Side-chain substitutions in a minibinder against bleomycin resistance protein

The starting design is a 77-residue minibinder that rests its second and third helices against strands and loops of its target, the bleomycin resistance protein from Actinomycetes. All structures here are predicted, and every binding outcome is computed from them rather than measured.

Target sequence: MDEEAIPVLRVADAAAAVRWYARLGFAAQWEHRFEPGLPAFVEVARGRVRLFLSEHAGDARPDTLVYLRVTDVDAVAAEFGVRVGEVPWAREVELRDPDGNRLRVGTPSG

Starting design: RSLEDMSIDELAVALGQAIGDYGEAMKKKPSRKAGHLHITSSALLNLVLKGEYKDEAETMRQMRAHILHYRRAVAAQ

The predicted pose of the binder on its target:
Amino acid sequence: MDEEAIPVLRVADAAAAVRWYARLGFAAQWEHRFEPGLPAFVEVARGRVRLFLSEHAGDARPDTLVYLRVTDVDAVAAEFGVRVGEVPWAREVELRDPDGNRLRVGTPSG
Amino acid sequence: RSLEDMSIDELAVALGQAIGDYGEAMKKKPSRKAGHLHITSSALLNLVLKGEYKDEAETMRQMRAHILHYRRAVAAQ
Repeated sequence: MDEEAIPVLRVADAAAAVRWYARLGFAAQWEHRFEPGLPAFVEVARGRVRLFLSEHAGDARPDTLVYLRVTDVDAVAAEFGVRVGEVPWAREVELRDPDGNRLRVGTPSG
Repeated sequence: RSLEDMSIDELAVALGQAIGDYGEAMKKKPSRKAGHLHITSSALLNLVLKGEYKDEAETMRQMRAHILHYRRAVAAQ
């Protein structure tokens, strides 16, 4: 078994969030609602990286920051039309999803 | 007794029992989905116990849906 950590992000509309995270290469794996019209819970994945997107009250807090280490931050920058910032250890962009969650996406230098 | 006839306080007791029963069943077949749904329902129960819900009727609807989900899952084992 490989251990993993899966961030849970608060979202207002899981379908819209799934579409936004698809631009980062995430694909929906499964969705659950306890009943039609009730809050959704969705798992999305990009390779081995997984996120949960939750509409539930009392669950994840809004405005969460996640650092995403990727092999090609330039592809991400091109998709979102943003410039890549540079620090001594990485080249990075920062994105906001539709709900204000922040994705800091970096490719290590060296 | 019908969940539709229960007060929010009665539903809180029933939800706590359903969460517990599902947690015991989940020990045999752990999964990311099953485990997280259990936590999501615990968060709903905590909101109810603190009185932090905005819409009582909607909250009760959600509680009933969670209870039924867990009861069906336990009965299927």

On helix 2, binder Arg32 forms salt bridges with target Glu4 and Glu43, close to the like charge of target Arg50. Binder Lys33, His36 and Leu37 cover the target's aromatic Trp30, His32, Phe34 and Phe41, while binder Thr40, Ala43 and Leu47 follow the target loop from His56 to Asp59. On helix 3, binder His66, His69 and Tyr70 gather around target Phe34, binder Ala65 meets target Glu35, and binder Gln62 lies against target Leu38 and Pro39. Each trial alters the binder and is compared with the reference, meaning the best design so far.

Trial 1 puts methionine in place of Gln62, and the predicted interaction loses strength against the reference. Glutamine touches both Leu38 and Pro39 of the target, whereas methionine keeps only Pro39. A greasier side chain looks suited to these nonpolar partners, but the lost contact may matter more.

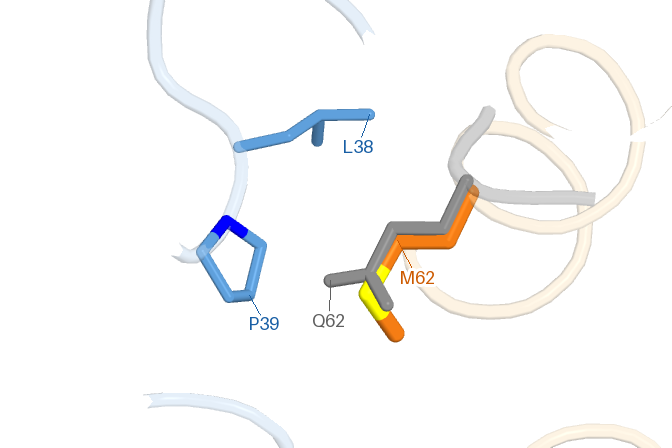
Methionine in place of Gln62 beside target Leu38 and Pro39, with the old side chain gray, the new one orange and target residues blue. Only one of the repeated predictions is pictured each time, with dashes for its possible hydrogen bonds; the description keeps to bonds found in a majority of the models.

Trial 2 combines phenylalanine in place of Leu37 with tyrosine in place of Ala65. Versus the reference, this variant is predicted to be the weaker binder. Leucine lies against target His32 and Phe34 and alanine against target Glu35, but the variant cannot be placed reliably. Crowding is plausible, though neither ring can be blamed alone.

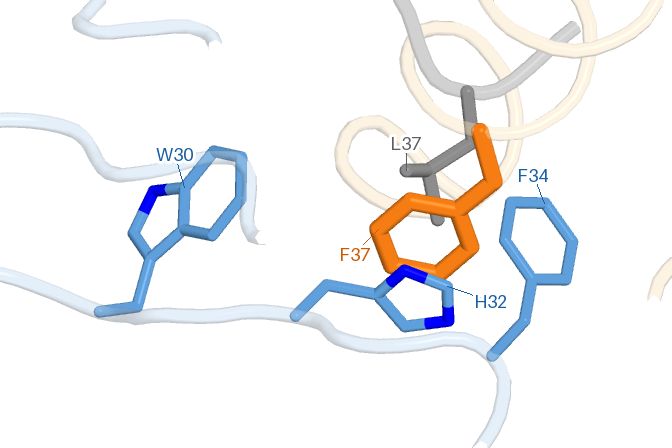
Phenylalanine in place of Leu37, with target Trp30, His32 and Phe34.

Trial 3 has alanine in place of Ser41, and what this does, basically, is cut predicted binding sharply. Serine only grazes target Phe34, yet without its hydroxyl no dependable binding position emerges. That slight contact does not explain so large a loss.

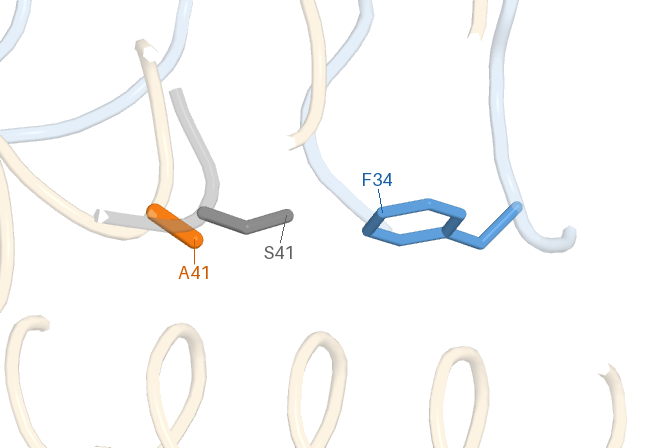
Alanine in place of Ser41, with target Phe34.

Trial 4 puts leucine in place of Ala43, and the modelled interaction weakens. Alanine sits against target Gly58, and the leucine variant has no well-defined placement. Glycine lets a helix come close to the target backbone, perhaps leaving little room for a branched hydrocarbon.

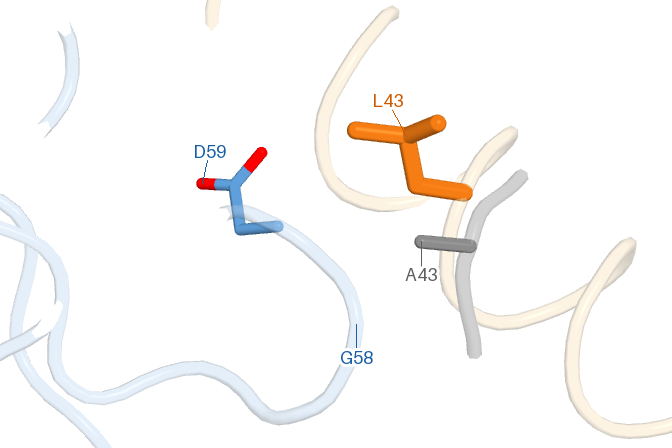
Leucine in place of Ala43, with target Gly58 and Asp59.

Trial 5 uses phenylalanine in place of Lys33. Versus the reference, it is expected to bind about equally well. Lysine runs along target Trp30 and His32, while phenylalanine touches only Trp30. Contact between the rings may offset the lost partner, but with no clear gain, lysine stays.

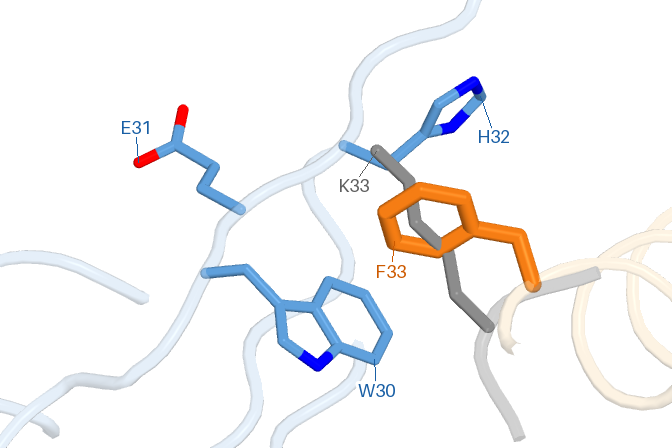
Phenylalanine in place of Lys33, with target Trp30, Glu31 and His32.

Trial 6, leucine in place of His66, greatly reduces predicted binding. Histidine rests against target Phe34, and with leucine the binder's position becomes uncertain. Hydrophobicity alone apparently cannot replace a flat, polar ring here.

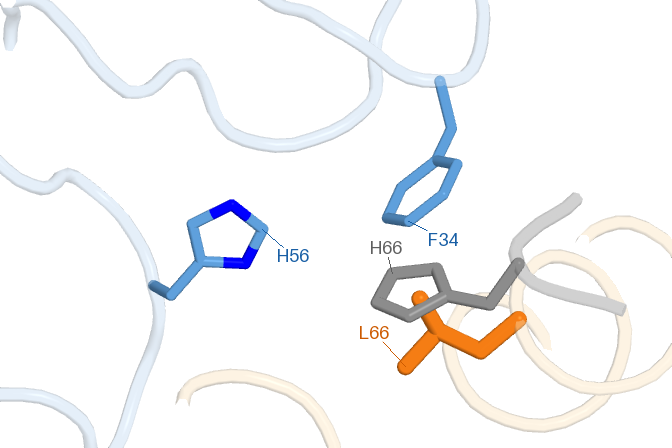
Leucine in place of His66, with target Phe34 and His56.

Trial 7 pairs tyrosine in place of Lys33 with asparagine in place of Leu47, and the computed interaction loses strength. Tyrosine keeps target Trp30 but drops His32. Asparagine just brushes target Gly58, where leucine covers both Ala57 and Gly58, and binder Arg32 loses its salt bridge to target Glu43. Either substitution could be responsible.

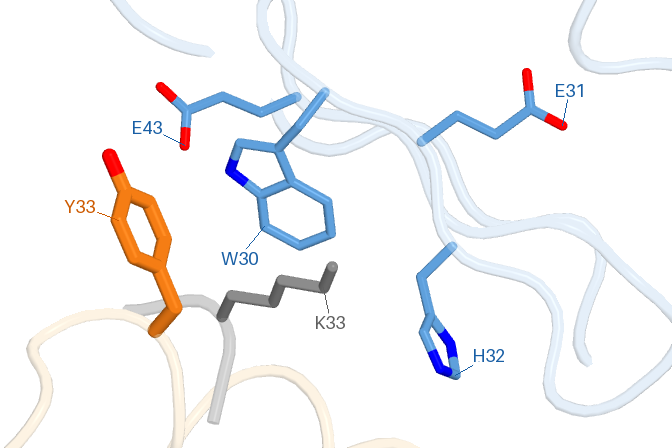
Tyrosine in place of Lys33, with target Trp30, Glu31, His32 and Glu43.

Trial 8 puts asparagine in place of His66. Against the reference, this is the weaker binder in the prediction. Histidine's contact with target Phe34 gives way to an unsettled complex. Asparagine retains some of histidine's polarity, which may be why it costs less than leucine, but it lacks the ring.

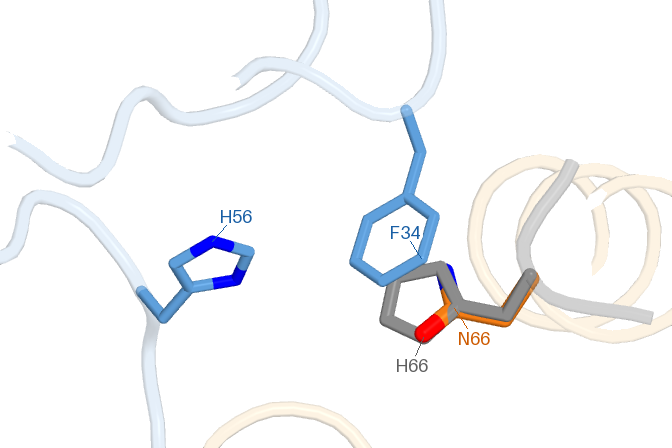
Asparagine in place of His66, with target Phe34 and His56.

Trial 9 has asparagine in place of Ala43, and its effect is to boost predicted binding. Asparagine keeps the contact with target Gly58 and adds a hydrogen bond to target Asp59, against which binder Thr40 now also settles. Binder Arg32 loses its bridge to target Glu43, and binder Leu37 loses target Phe34. Since the similarly sized leucine fared worse, the amide's ability to donate a hydrogen bond is the likely advantage. This variant becomes the reference.

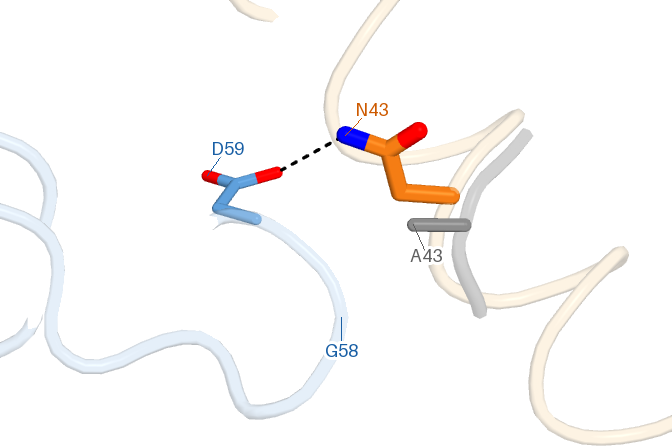
Asparagine in place of Ala43, with target Gly58 and Asp59.

Trial 10 combines alanine in place of Lys33 with tryptophan in place of Asn43, and the predicted interaction loses a great deal of strength. No trustworthy arrangement is found. Alanine is probably too short to span target Trp30 and His32, and tryptophan brings bulk where asparagine bonds to target Asp59, but the two effects cannot be separated.

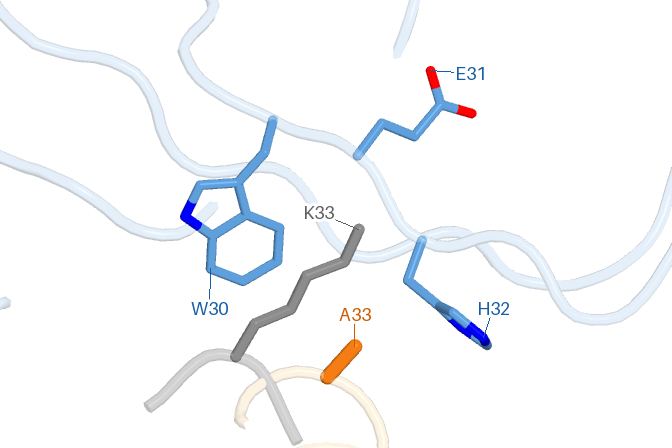
Alanine in place of Lys33, with target Trp30, Glu31 and His32.

Trial 11 puts phenylalanine in place of His66. Versus the reference, the variant is expected to be a far weaker binder. It docks differently, with the new ring against target Leu38 and Pro39 instead of Phe34. Alongside leucine and asparagine, this suggests that the position needs histidine's shape and polarity together.

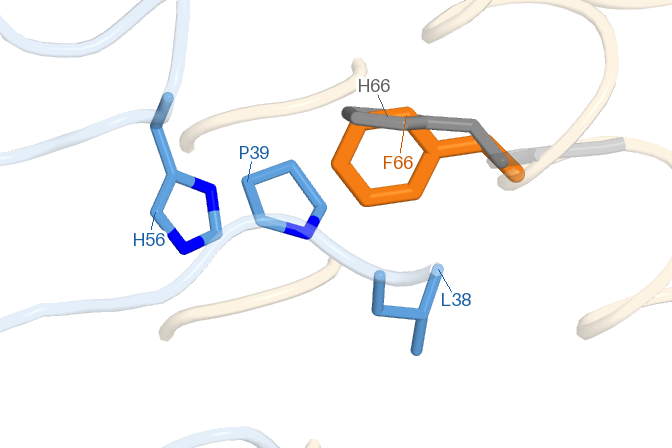
Phenylalanine in place of His66, with the old binder laid onto the new pose beside target Leu38, Pro39 and His56.

Trial 12, tryptophan in place of Leu47, lowers computed binding steeply. In the reference, leucine touches target Ala57. Tryptophan reaches Gly58 as well, and binder Asn43 gains packing against target Asp59. These added contacts do not account for the loss, a reminder that touching more need not mean fitting better.

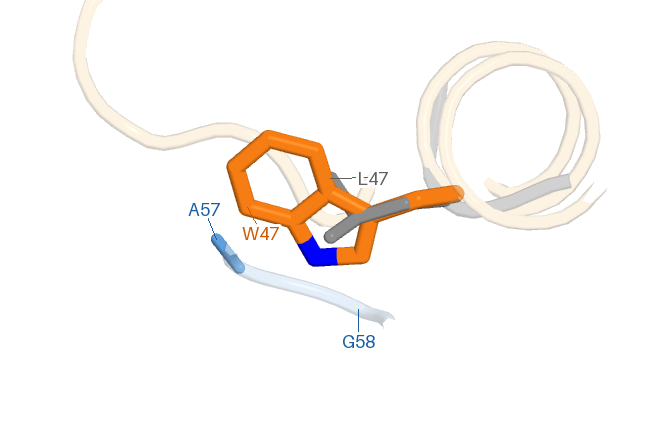
Tryptophan in place of Leu47, with target Ala57 and Gly58.

Trial 13 pairs alanine in place of His36 with arginine in place of Leu68, and the predicted interaction gains a great deal of strength. Histidine contacts target Phe41 and Phe52, while the smaller alanine touches both plus Trp30, perhaps because the helix can sit closer. Leucine has no consistent target partner, whereas arginine forms a salt bridge with target Glu35. Binder Arg32 also regains its bridge to target Glu43 and leans on target Ile6 and Arg50. Closer fit and charge pairing may both help, so the credit belongs to the pair, which is carried into the new reference.

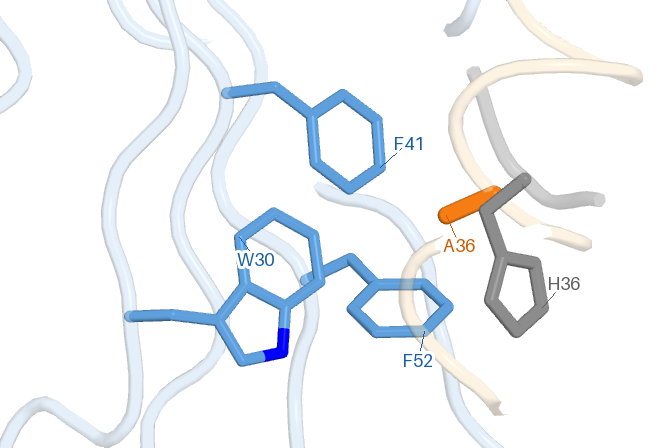
Alanine in place of His36, with target Trp30, Phe41 and Phe52.

Trial 14 puts phenylalanine in place of Leu37, this time alone. Compared with the reference, it is predicted to bind more weakly. Leucine spans target His32 and Phe34, but phenylalanine keeps only His32. Binder Lys33 also loses target His32, although binder Arg32 adds packing with target Glu43. The rigid ring probably fits between the target's aromatics less well than leucine.

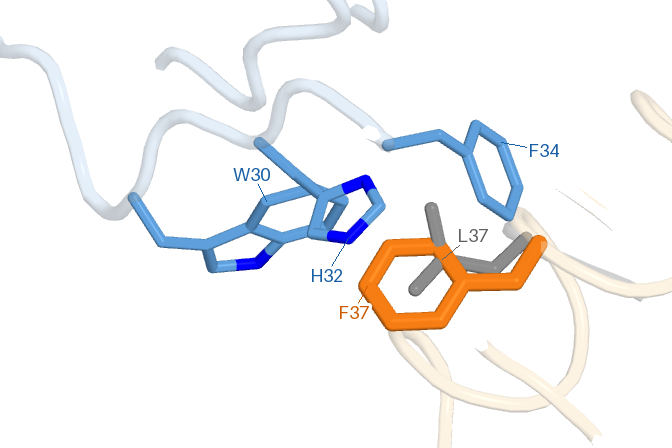
Phenylalanine in place of Leu37, with target Trp30, His32 and Phe34.

Trial 15 has glutamate in place of Lys33, and what this does is reduce modelled binding. Glutamate keeps target Trp30 and loses His32, while binder Arg32 trades target Ile6 for Phe52. Phenylalanine at position 33 lost the same contact without penalty in an earlier reference, so the cause may be the negative charge near an acidic target, or less nonpolar surface against Trp30.

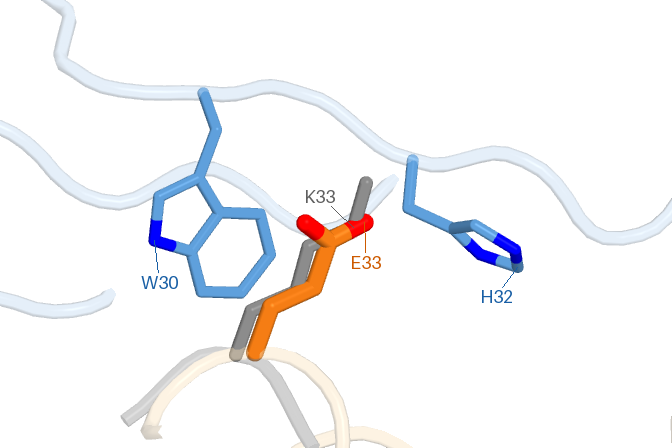
Glutamate in place of Lys33, with target Trp30 and His32.

Trial 16 puts leucine in place of Tyr70, and the computed interaction gains strength over the reference. Tyrosine lies against target Phe34, which leucine hardly reaches. Binder Thr40, however, gains contacts with target Phe34 and Phe41 and a hydrogen bond to target His56. It gives up packing with target Asp59, and binder Leu47 loses a contact with target Gly58. Removing the large ring may let helix 2 seat better. Leu70 joins the reference.

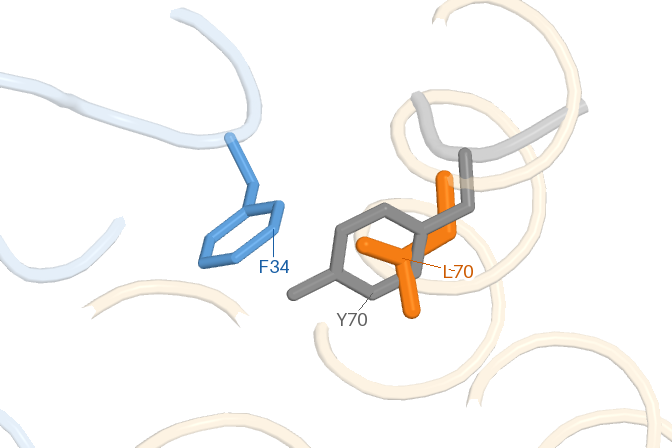
Leucine in place of Tyr70, with target Phe34.

Trial 17 uses serine in place of Ala65. Versus the reference, this is expected to be the weaker binder. Alanine touches target Phe34 and Glu35. Serine stays against Glu35 and hydrogen-bonds to it but loses Phe34, while binder Leu47 regains target Gly58. The new bond may not repay the lost nonpolar contact and the cost of stripping water from a hydroxyl.

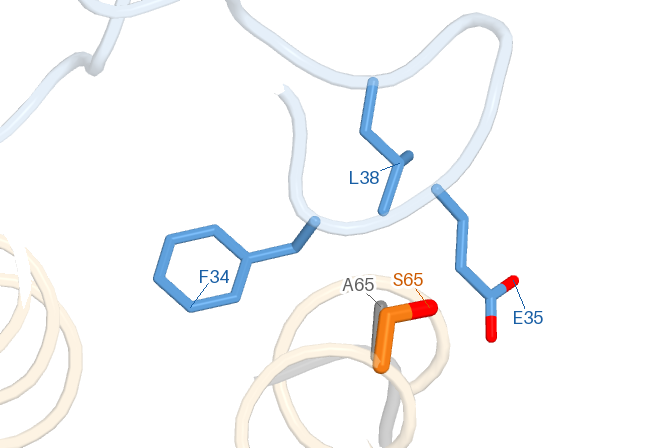
Serine in place of Ala65, with target Phe34, Glu35 and Leu38.

Trial 18 puts leucine in place of His66 in the current reference, which cuts predicted binding heavily. Histidine still rests on target Phe34, and leucine again leaves the placement unresolved. The substitutions kept since the start do not seem to ease the need for histidine.

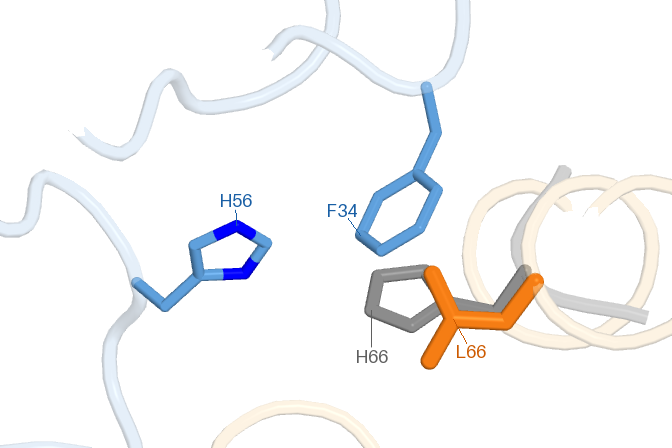
Leucine in place of His66, with target Phe34 and His56.

The best design overall is the trial 16 variant, carrying alanine in place of His36, asparagine in place of Ala43, arginine in place of Leu68 and leucine in place of Tyr70. Its interface is modelled with confidence, and it is predicted to bind far better than the start.

Final design: RSLEDMSIDELAVALGQAIGDYGEAMKKKPSRKAGALHITSSNLLNLVLKGEYKDEAETMRQMRAHIRHLRRAVAAQ

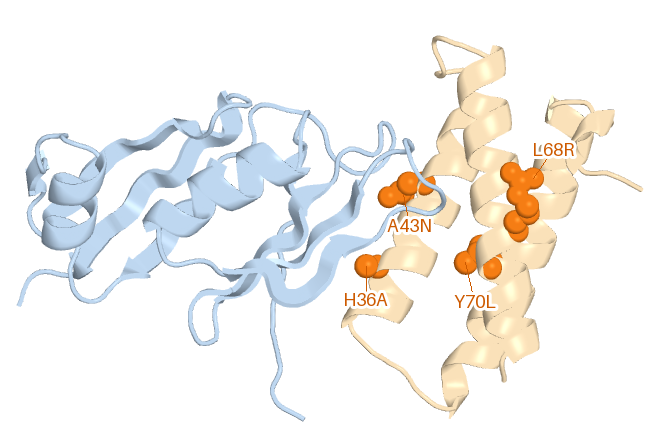
The whole final complex, with the target pale blue, the binder pale orange and side chains that differ from the start as orange spheres.

The predictions favor a binder that fits closely against the target's aromatic patch and offers polar partners to the acidic residues around it. On helix 2, that means Arg32 pairing with target Glu4, lysine or phenylalanine at 33 against target Trp30, and Leu37 across target His32 and Phe34. Binder Thr40 and Asn43 supply hydrogen bonds to the target's His56 to Asp59 loop, with Leu47 covering target Ala57, and binder Ser41 is worth keeping despite its slight contact. On helix 3, binder Gln62 covers target Leu38 and Pro39, while binder Ala65, His66 and His69 surround target Phe34, with leucine preferred over tyrosine at 70. A small residue at binder position 36 and an arginine at 68 reaching target Glu35 are favored as a pair.

The predictions argue against replacing binder His66, and against phenylalanine at 37, tryptophan at 47, a bulky hydrophobic residue at 43, negative charge at 33, methionine at 62 and serine at 65.